# Nanobody design against a bacterial GIY-YIG domain-containing protein

Target, a bacterial GIY-YIG domain-containing protein (possibly one domain of it): MWYVYVLISEMDGRRYIGCSGDLQRRMREHEDGMVASTRARRPLKLIHTEQFGSRIDAMKREKFFKTGKGREFLKLSGF

Starting nanobody, numbered sequentially along the chain: QVQLQESGGGLVQPGGSLRLSCAASGTDEPIFVMGWYRQAPGKERELVASIVGDDWTQYAESVEGRFTISRDNVKNTLYLQMNSLKPEDTAMYYCRDLISGSWGQGTQVTVSS

A model of the two together, with the target as the first chain:
């Protein structure tokens, strides 16, 4: 199983979007400051997830969320 | 199709405790990514706590140290232990399966003297 996840930074109020095959480990890595891109932006809150059977489909969804249309979708969905 | 049912709400005095439950049905798989949300009258629904897997949890700053999210995989049930309750905790509380996007119907928590 592969997951697309959306974090919100309480430090700057901005989203972080990522993709992982081990969501629990990845959330712990973000919390522990092991992810350079989010280390300075902690605390982070998990606000949205989507599940996929393949890594490729999860990566496509991650890319969509990083587009203007993807950001609009997240905003309208309350994320 | 995951179906969620909350229970355990009620009226409690400030400083009191409540334990909310959220029973999941309609699936053979254990719940995995779950959250508790709340909505006070006239406010937007807000995240209170979430859990991923067995032991990764997060909390809203307003409840950290007072609330504990947990789950029981045998019963396929999510819990929220609420201690040191304050009037500002008054809200309708909802559980959510963050994978399916399903919501429960809610349980009311009212904290007043």
């Amino acid at each position: 199983m592969w997951y697309v996840y959306v974090l919100i930074s309480e430090m700057d109020g901005r989203r972080y979007i990522g993709c992982s095959g081990d969501l629990q480990r990845r959330m712990r890595e973000h919390e522990d400051g092991m992810v350079a891109s989010t280390r300075a932006r902690r605390p982070l809150k998990l606000i949205h997830t989507e599940q996929f059977g393949s890594r490729i489909d999860a990566m496509k969804r991650e890319k969509f969320f990083k587009t203007g249309k993807g950001r609009e979708f997240l905003k309208l969905s309350g994320f | 199709q995951v179906q969620l049912q909350e229970s355990g709400g009620g009226l409690v005095q400030p400083g009191g405790s409540l334990r909310l439950s959220c029973a999941a049905s309609g699936t053979d798989e254990p719940i995995f990514v779950m959250g508790w949300y709340r909505q006070a009258p006239g406010k937007e629904r807000e995240l209170v706590a979430s859990i991923v897997g067995d032991d990764w949890t997060q909390y809203a700053e307003s409840v950290e140290g007072r609330f504990t999210i947990s789950r029981d995989n045998v019963k396929n049930t999510l819990y929220l232990q609420m201690n040191s309750l304050k009037p500002e905790d008054t809200a309708m509380y909802y559980c959510r399966d963050l994978i399916s996007g399903s919501w429960g119907q809610g349980t009311q928590v009212t904290v007043s003297s």

All structures and binding effects here are computational predictions, with no experimental measurements behind them.

## Round 1: L98E

L98E is expected to give a much stronger binder. The backbone of L98, in CDR3, hydrogen-bonds to T49 on a target strand, whereas E98 only grazes that residue. Binder W56 also loses a hydrogen bond to the backbone of target M27. These contacts do not explain the gain. E98 is carried forward in the new incumbent.

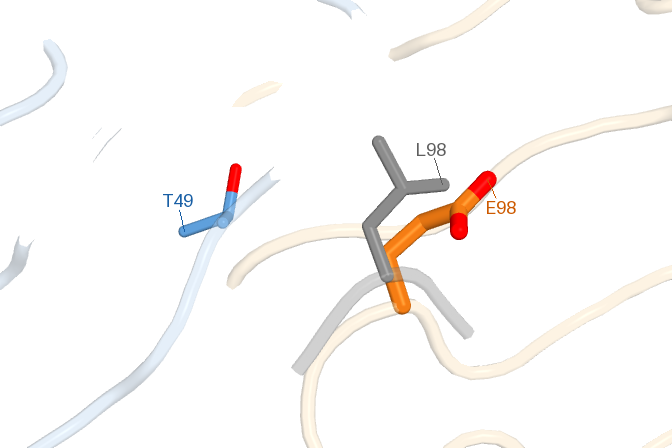
L98E beside target T49, with the old side chain in gray, the new one in orange and target residues in blue. Each close-up shows one of several predicted models, with close polar atoms joined by dashes; only those that persist from model to model count as bonds in the text.

## Round 2: W56Q

W56Q is computed to be strongly unfavorable. In the incumbent, this CDR2 tryptophan rests against target M27, R28 and L46 and hydrogen-bonds to E31, spanning helix and strand. The variant has no reliable pose. Glutamine can donate a hydrogen bond, but probably cannot replace the broad surface of the indole ring.

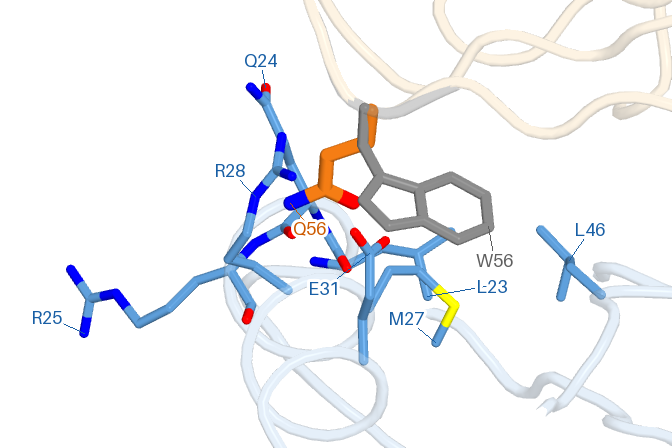
W56Q overlaid on the incumbent's pose, near target M27, R28, E31 and L46.

## Round 3: F32V/G53V/D54E/Y59A

F32V/G53V/D54E/Y59A ranks far lower than the incumbent. Before the change, F32 in CDR1 lies against target Y3 and L23. In CDR2, G53 skims target Q24, and the backbones of D54 and Y59 hydrogen-bond to Q24 and K45, respectively. No dependable complex emerges afterward. Losing the ring at 32 or crowding position 53 could be responsible, but the four effects cannot be separated.

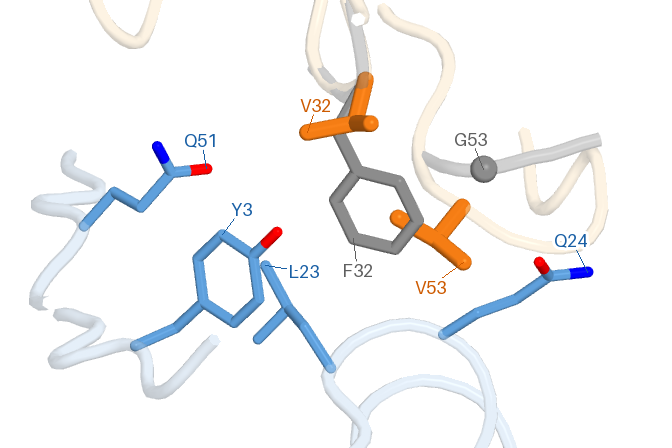
F32V and G53V superimposed on the incumbent's pose, with target Y3, L23, Q24 and Q51.

## Round 4: I31L/F32D/W56Y/Q58N

I31L/F32D/W56Y/Q58N is predicted to diminish binding sharply, and its placement is uncertain. Binder I31 has no steady target contact to lose. The other substitutions put a charge where F32 meets target Y3 and L23, shrink the W56 ring, and shorten Q58, which hydrogen-bonds to the backbone of target L46. Any of these could contribute.

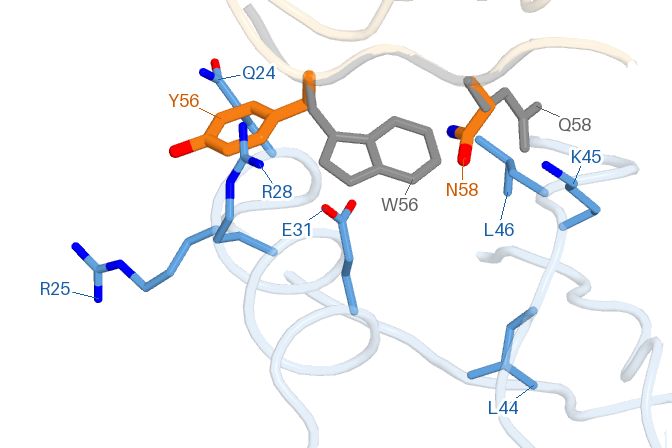
W56Y and Q58N placed on the incumbent's pose, near target R28, E31, K45 and L46.

## Round 5: D28T/Y59L/I99G/S100R

D28T/Y59L/I99G/S100R is predicted to boost binding. Binder position 28 makes no steady contact before or after, and L59 keeps the backbone hydrogen bond that Y59 makes to target K45.

CDR3 changes more. I99 leans against target Y3 and Q51, whereas G99 forms a backbone-to-backbone hydrogen bond with Q51. R100 lies against Q51, where S100 had no lasting contact. Binder V33 now reaches Y3, and the E98 backbone bonds to T49. Removing the branched side chain may let the loop settle against the target strand, though this round alone cannot assign credit. All four substitutions join the incumbent.

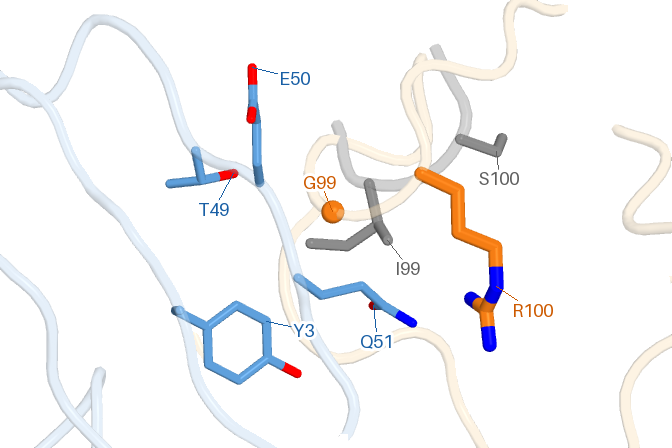
I99G and S100R alongside target Y3, T49, E50 and Q51.

## Round 6: D55L

D55L is predicted to be harmless, ranking about level with the incumbent. D55 in CDR2 hydrogen-bonds to target Q24 and holds target R28 through a salt bridge and a backbone hydrogen bond. L55 gives up both links to R28, instead touching Q24 and bonding to it through the backbone. Binder W56 also loses contact with R28. The salt bridge appears dispensable, perhaps because the new packing compensates. With no gain, D55 stays.

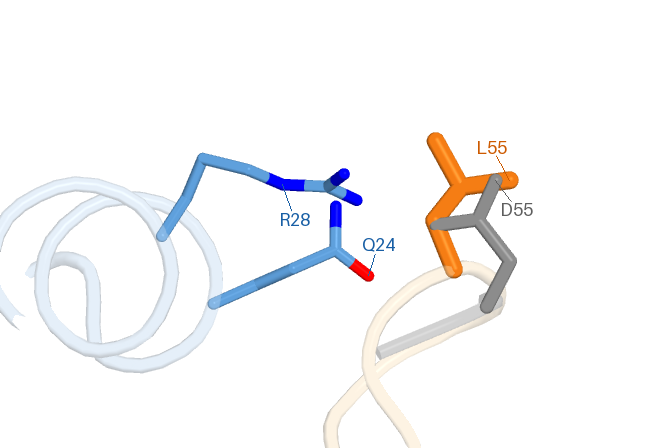
D55L next to target Q24 and R28.

## Round 7: F32E

F32E is expected to make a far weaker binder, with no well-defined docking position. The incumbent's phenyl ring sits against target Y3. Glutamate probably suits this spot poorly because it removes that nonpolar contact and brings a charge that is costly to shield from water.

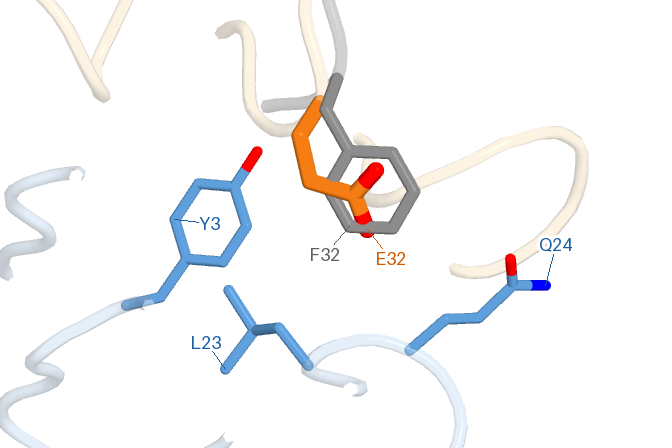
F32E overlaid on the incumbent's pose, among target Y3, L23 and Q24.

## Round 8: V52K/D54S/D55Q/Q58M

V52K/D54S/D55Q/Q58M is computed to be highly unfavorable, and the complex cannot be placed reliably. In the incumbent's CDR2, V52 nestles against target L23 and Q24, D54 and D55 bond to Q24, D55 pairs with R28, and Q58 bonds to the L46 backbone. Given round 6, losing the salt bridge seems an insufficient explanation. A long, charged lysine beside L23 and the loss of the Q58 amide are plausible causes, neither tested alone.

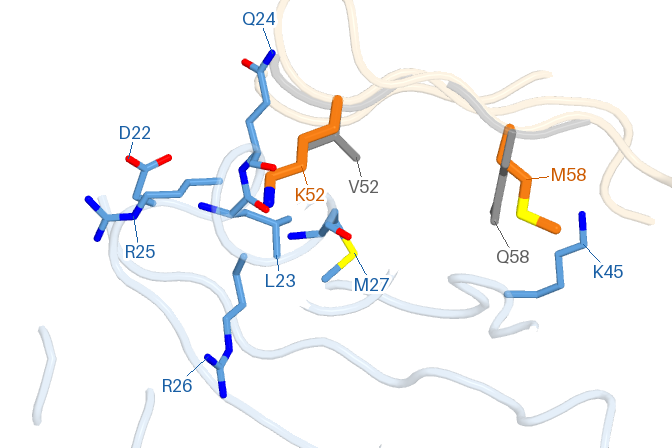
V52K and Q58M mapped onto the incumbent's pose, near target L23, Q24, M27 and K45.

## Round 9: F32Y/Q58P/G99N/R100A

F32Y/Q58P/G99N/R100A ranks well below the incumbent and yields no trustworthy pose. The original residues cover much of the target's strand surface: F32 meets Y3, Q58 meets L46, and G99 and R100 meet Q51. Proline removes an amide and restricts the backbone, asparagine adds bulk at 99, and alanine shortens the reach of 100. Their individual shares are unknown.

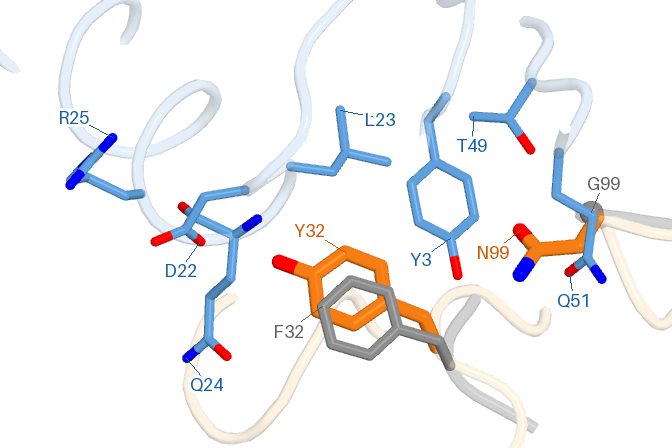
F32Y and G99N superimposed on the incumbent's pose, with target Y3, L23, Q24, T49 and Q51.

## Round 10: E29R

E29R is predicted to be very harmful. E29, in CDR1, has no steady contact with the target, yet the variant loses any clear binding arrangement. Reversing the charge might alter the loop's shape or longer-range electrostatics, but the contacts offer no explanation.

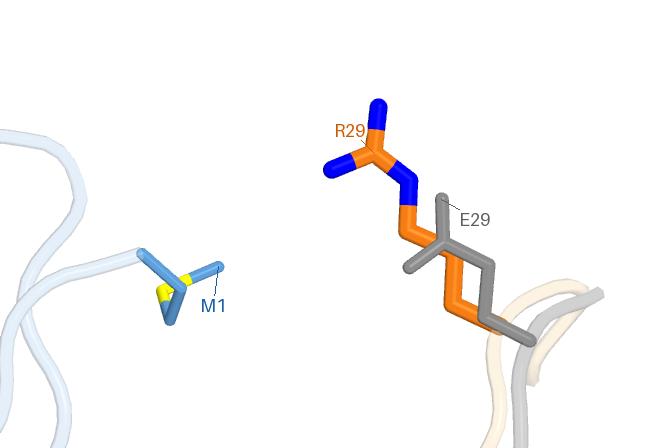
E29R placed on the incumbent's pose, shown with target M1.

## Round 11: V52G/G53Y/D55S/G99N

V52G/G53Y/D55S/G99N is expected to be a much weaker binder, and its position on the target is unresolved. It removes the valine that meets target L23 and Q24, and the aspartate that pairs with R28. It also adds side chains at two glycines, one beside target Q24 and one bonded to Q51. Lost packing and crowding are both possible, with no single substitution isolated.

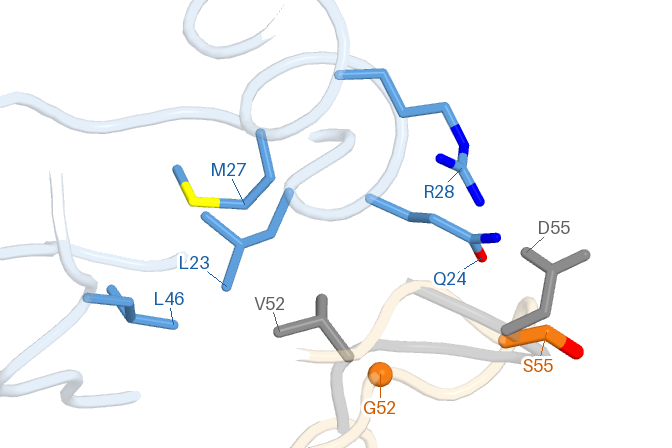
V52G and D55S overlaid on the incumbent's pose, near target L23, Q24, M27 and R28.

## Round 12: R100P

R100P is computed to be markedly unfavorable. R100 lies against target Q51, while the proline variant has no dependable pose. Beyond removing that long side chain, proline may bend CDR3 so that neighboring G99 can no longer pair with the target backbone.

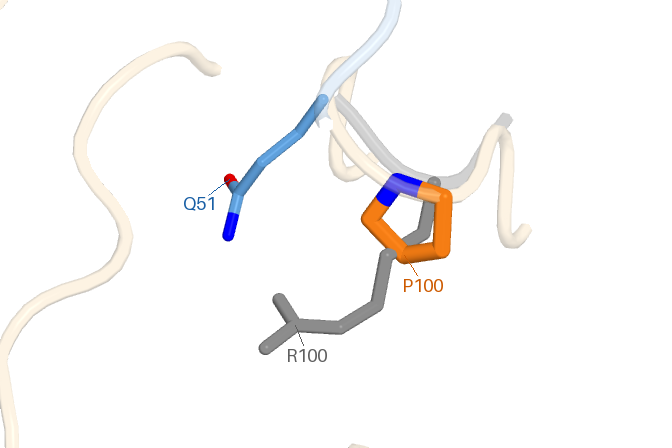
R100P beside target Q51.

## Round 13: F32Y

F32Y alone is predicted to diminish binding. Y32 keeps the contact with target Y3, adds one with L23, and hydrogen-bonds to the backbones of L23 and Q24. Meanwhile, binder L59 loses its backbone hydrogen bond to target K45. Accommodating the hydroxyl may shift the nanobody at the expense of the other side of the interface. Extra local bonds need not make a better design.

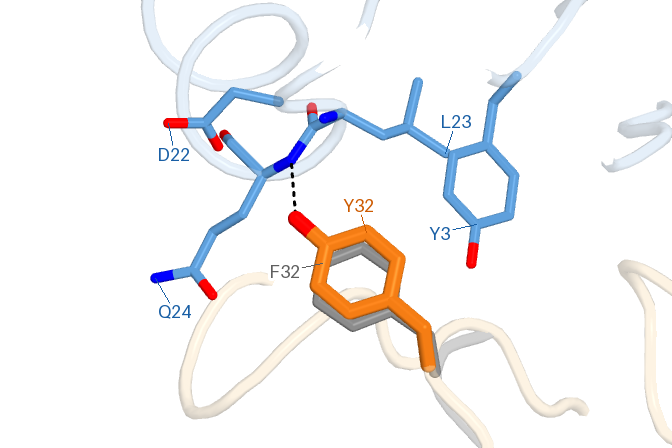
F32Y among target Y3, D22, L23 and Q24.

## Round 14: R96P

R96P ranks far lower, with no settled pose. R96, at the base of CDR3, only brushes target H48 and F79. Such light contact hardly accounts for so large a change, so arginine may instead support the loop's conformation, which proline could distort.

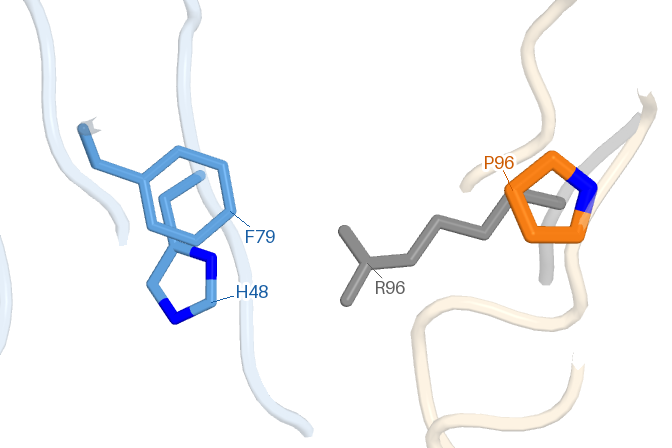
R96P mapped onto the incumbent's pose, near target H48 and F79.

## Round 15: G99I

G99I, which restores the starting residue, is predicted to be very harmful. Isoleucine again touches target Y3 and Q51, but the backbone-to-backbone hydrogen bond with Q51 disappears. So do the contacts of binder V33 with Y3, E98 with T49, and R100 with Q51. This reversal isolates glycine as important to the round 5 design, probably because its small size and flexibility let CDR3 lie close to the strand.

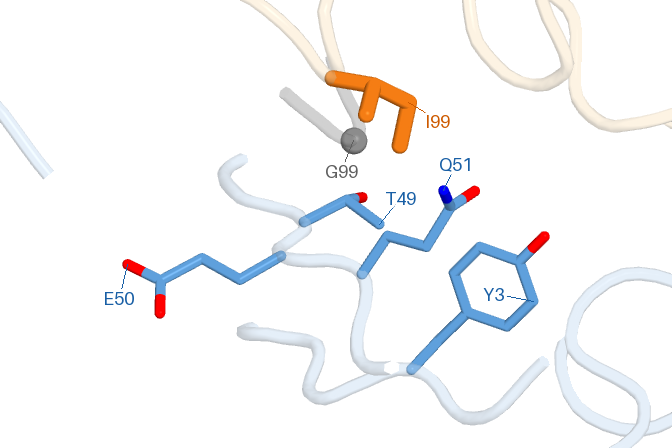
G99I alongside target Y3, T49, E50 and Q51.

## Round 16: R96G

R96G is expected to give a far weaker binder. The variant removes the side chain that grazes target H48 and F79, and it cannot be docked with any certainty. Since flexible glycine and rigid proline both fare badly, the likely common cause is loss of the arginine, perhaps as a support for CDR3.

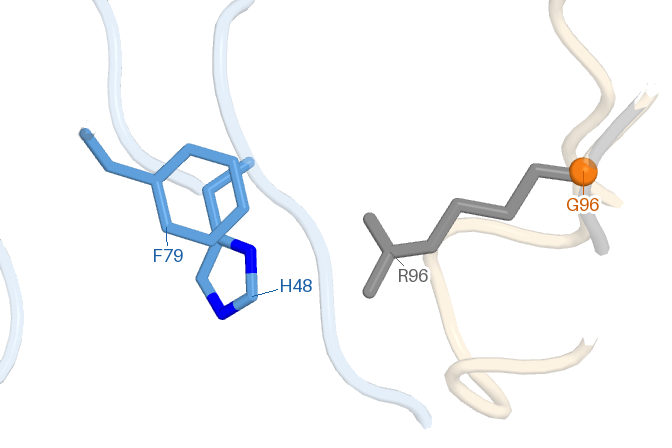
R96G superimposed on the incumbent's pose, with target H48 and F79.

## Round 17: G53N

G53N is computed to be strongly unfavorable, leaving the binding arrangement undetermined. G53 makes only glancing contact with target Q24, but sits between V52 and D54, which both engage that residue. The CDR2 turn may need glycine's backbone freedom or lack room for a side chain. That would also fit the valine and tyrosine variants, although both carried other changes.

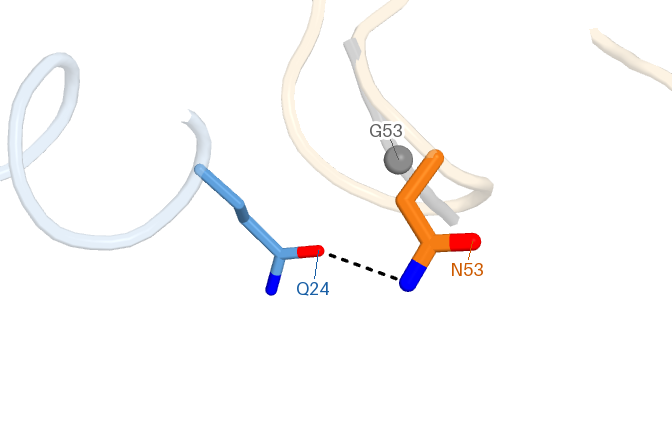
G53N next to target Q24.

## What this target wants from a binder

The best design is the round 5 incumbent, carrying D28T/Y59L/L98E/I99G/S100R. It ranks far higher than the start, and its predicted interface is moderately certain.

Final nanobody: QVQLQESGGGLVQPGGSLRLSCAASGTTEPIFVMGWYRQAPGKERELVASIVGDDWTQLAESVEGRFTISRDNVKNTLYLQMNSLKPEDTAMYYCRDEGRGSWGQGTQVTVSS

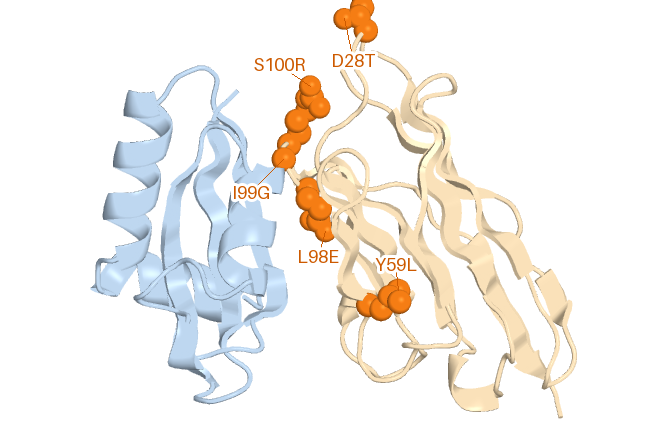
The whole final complex, with the target in pale blue, the binder in pale orange and side chains that differ from the start as orange spheres.

On the target's helical surface, the predictions favor tryptophan at binder position 56, covering M27, R28 and nearby strand residue L46 while hydrogen-bonding to E31. The binder's V52 and D54 backbone engage target Q24, with glycine preferred between them. Position 55 is more permissive: a salt-bridging aspartate and a nonpolar leucine do about equally well. Against target Y3, phenylalanine is the best residue tried at binder position 32, joined by V33.

Along the target strands, the modelled interface relies heavily on backbone hydrogen bonds. Binder Q58 bonds to the L46 backbone, the main chains of L59 and E98 bond to K45 and T49, and G99 pairs with the Q51 backbone while R100 lies alongside. The predictions favor glycine at 99 and glutamate over leucine at 98, although the latter preference is unexplained. V52, D54 and Q58 were changed only in groups, so their side-chain needs are less certain.

The predictions argue against shrinking W56, adding a negative charge or hydroxyl at 32, adding bulk at 53 or 99, and placing proline at 100. They also favor keeping the binder's E29 and R96, which matter despite having little or no direct contact with the target.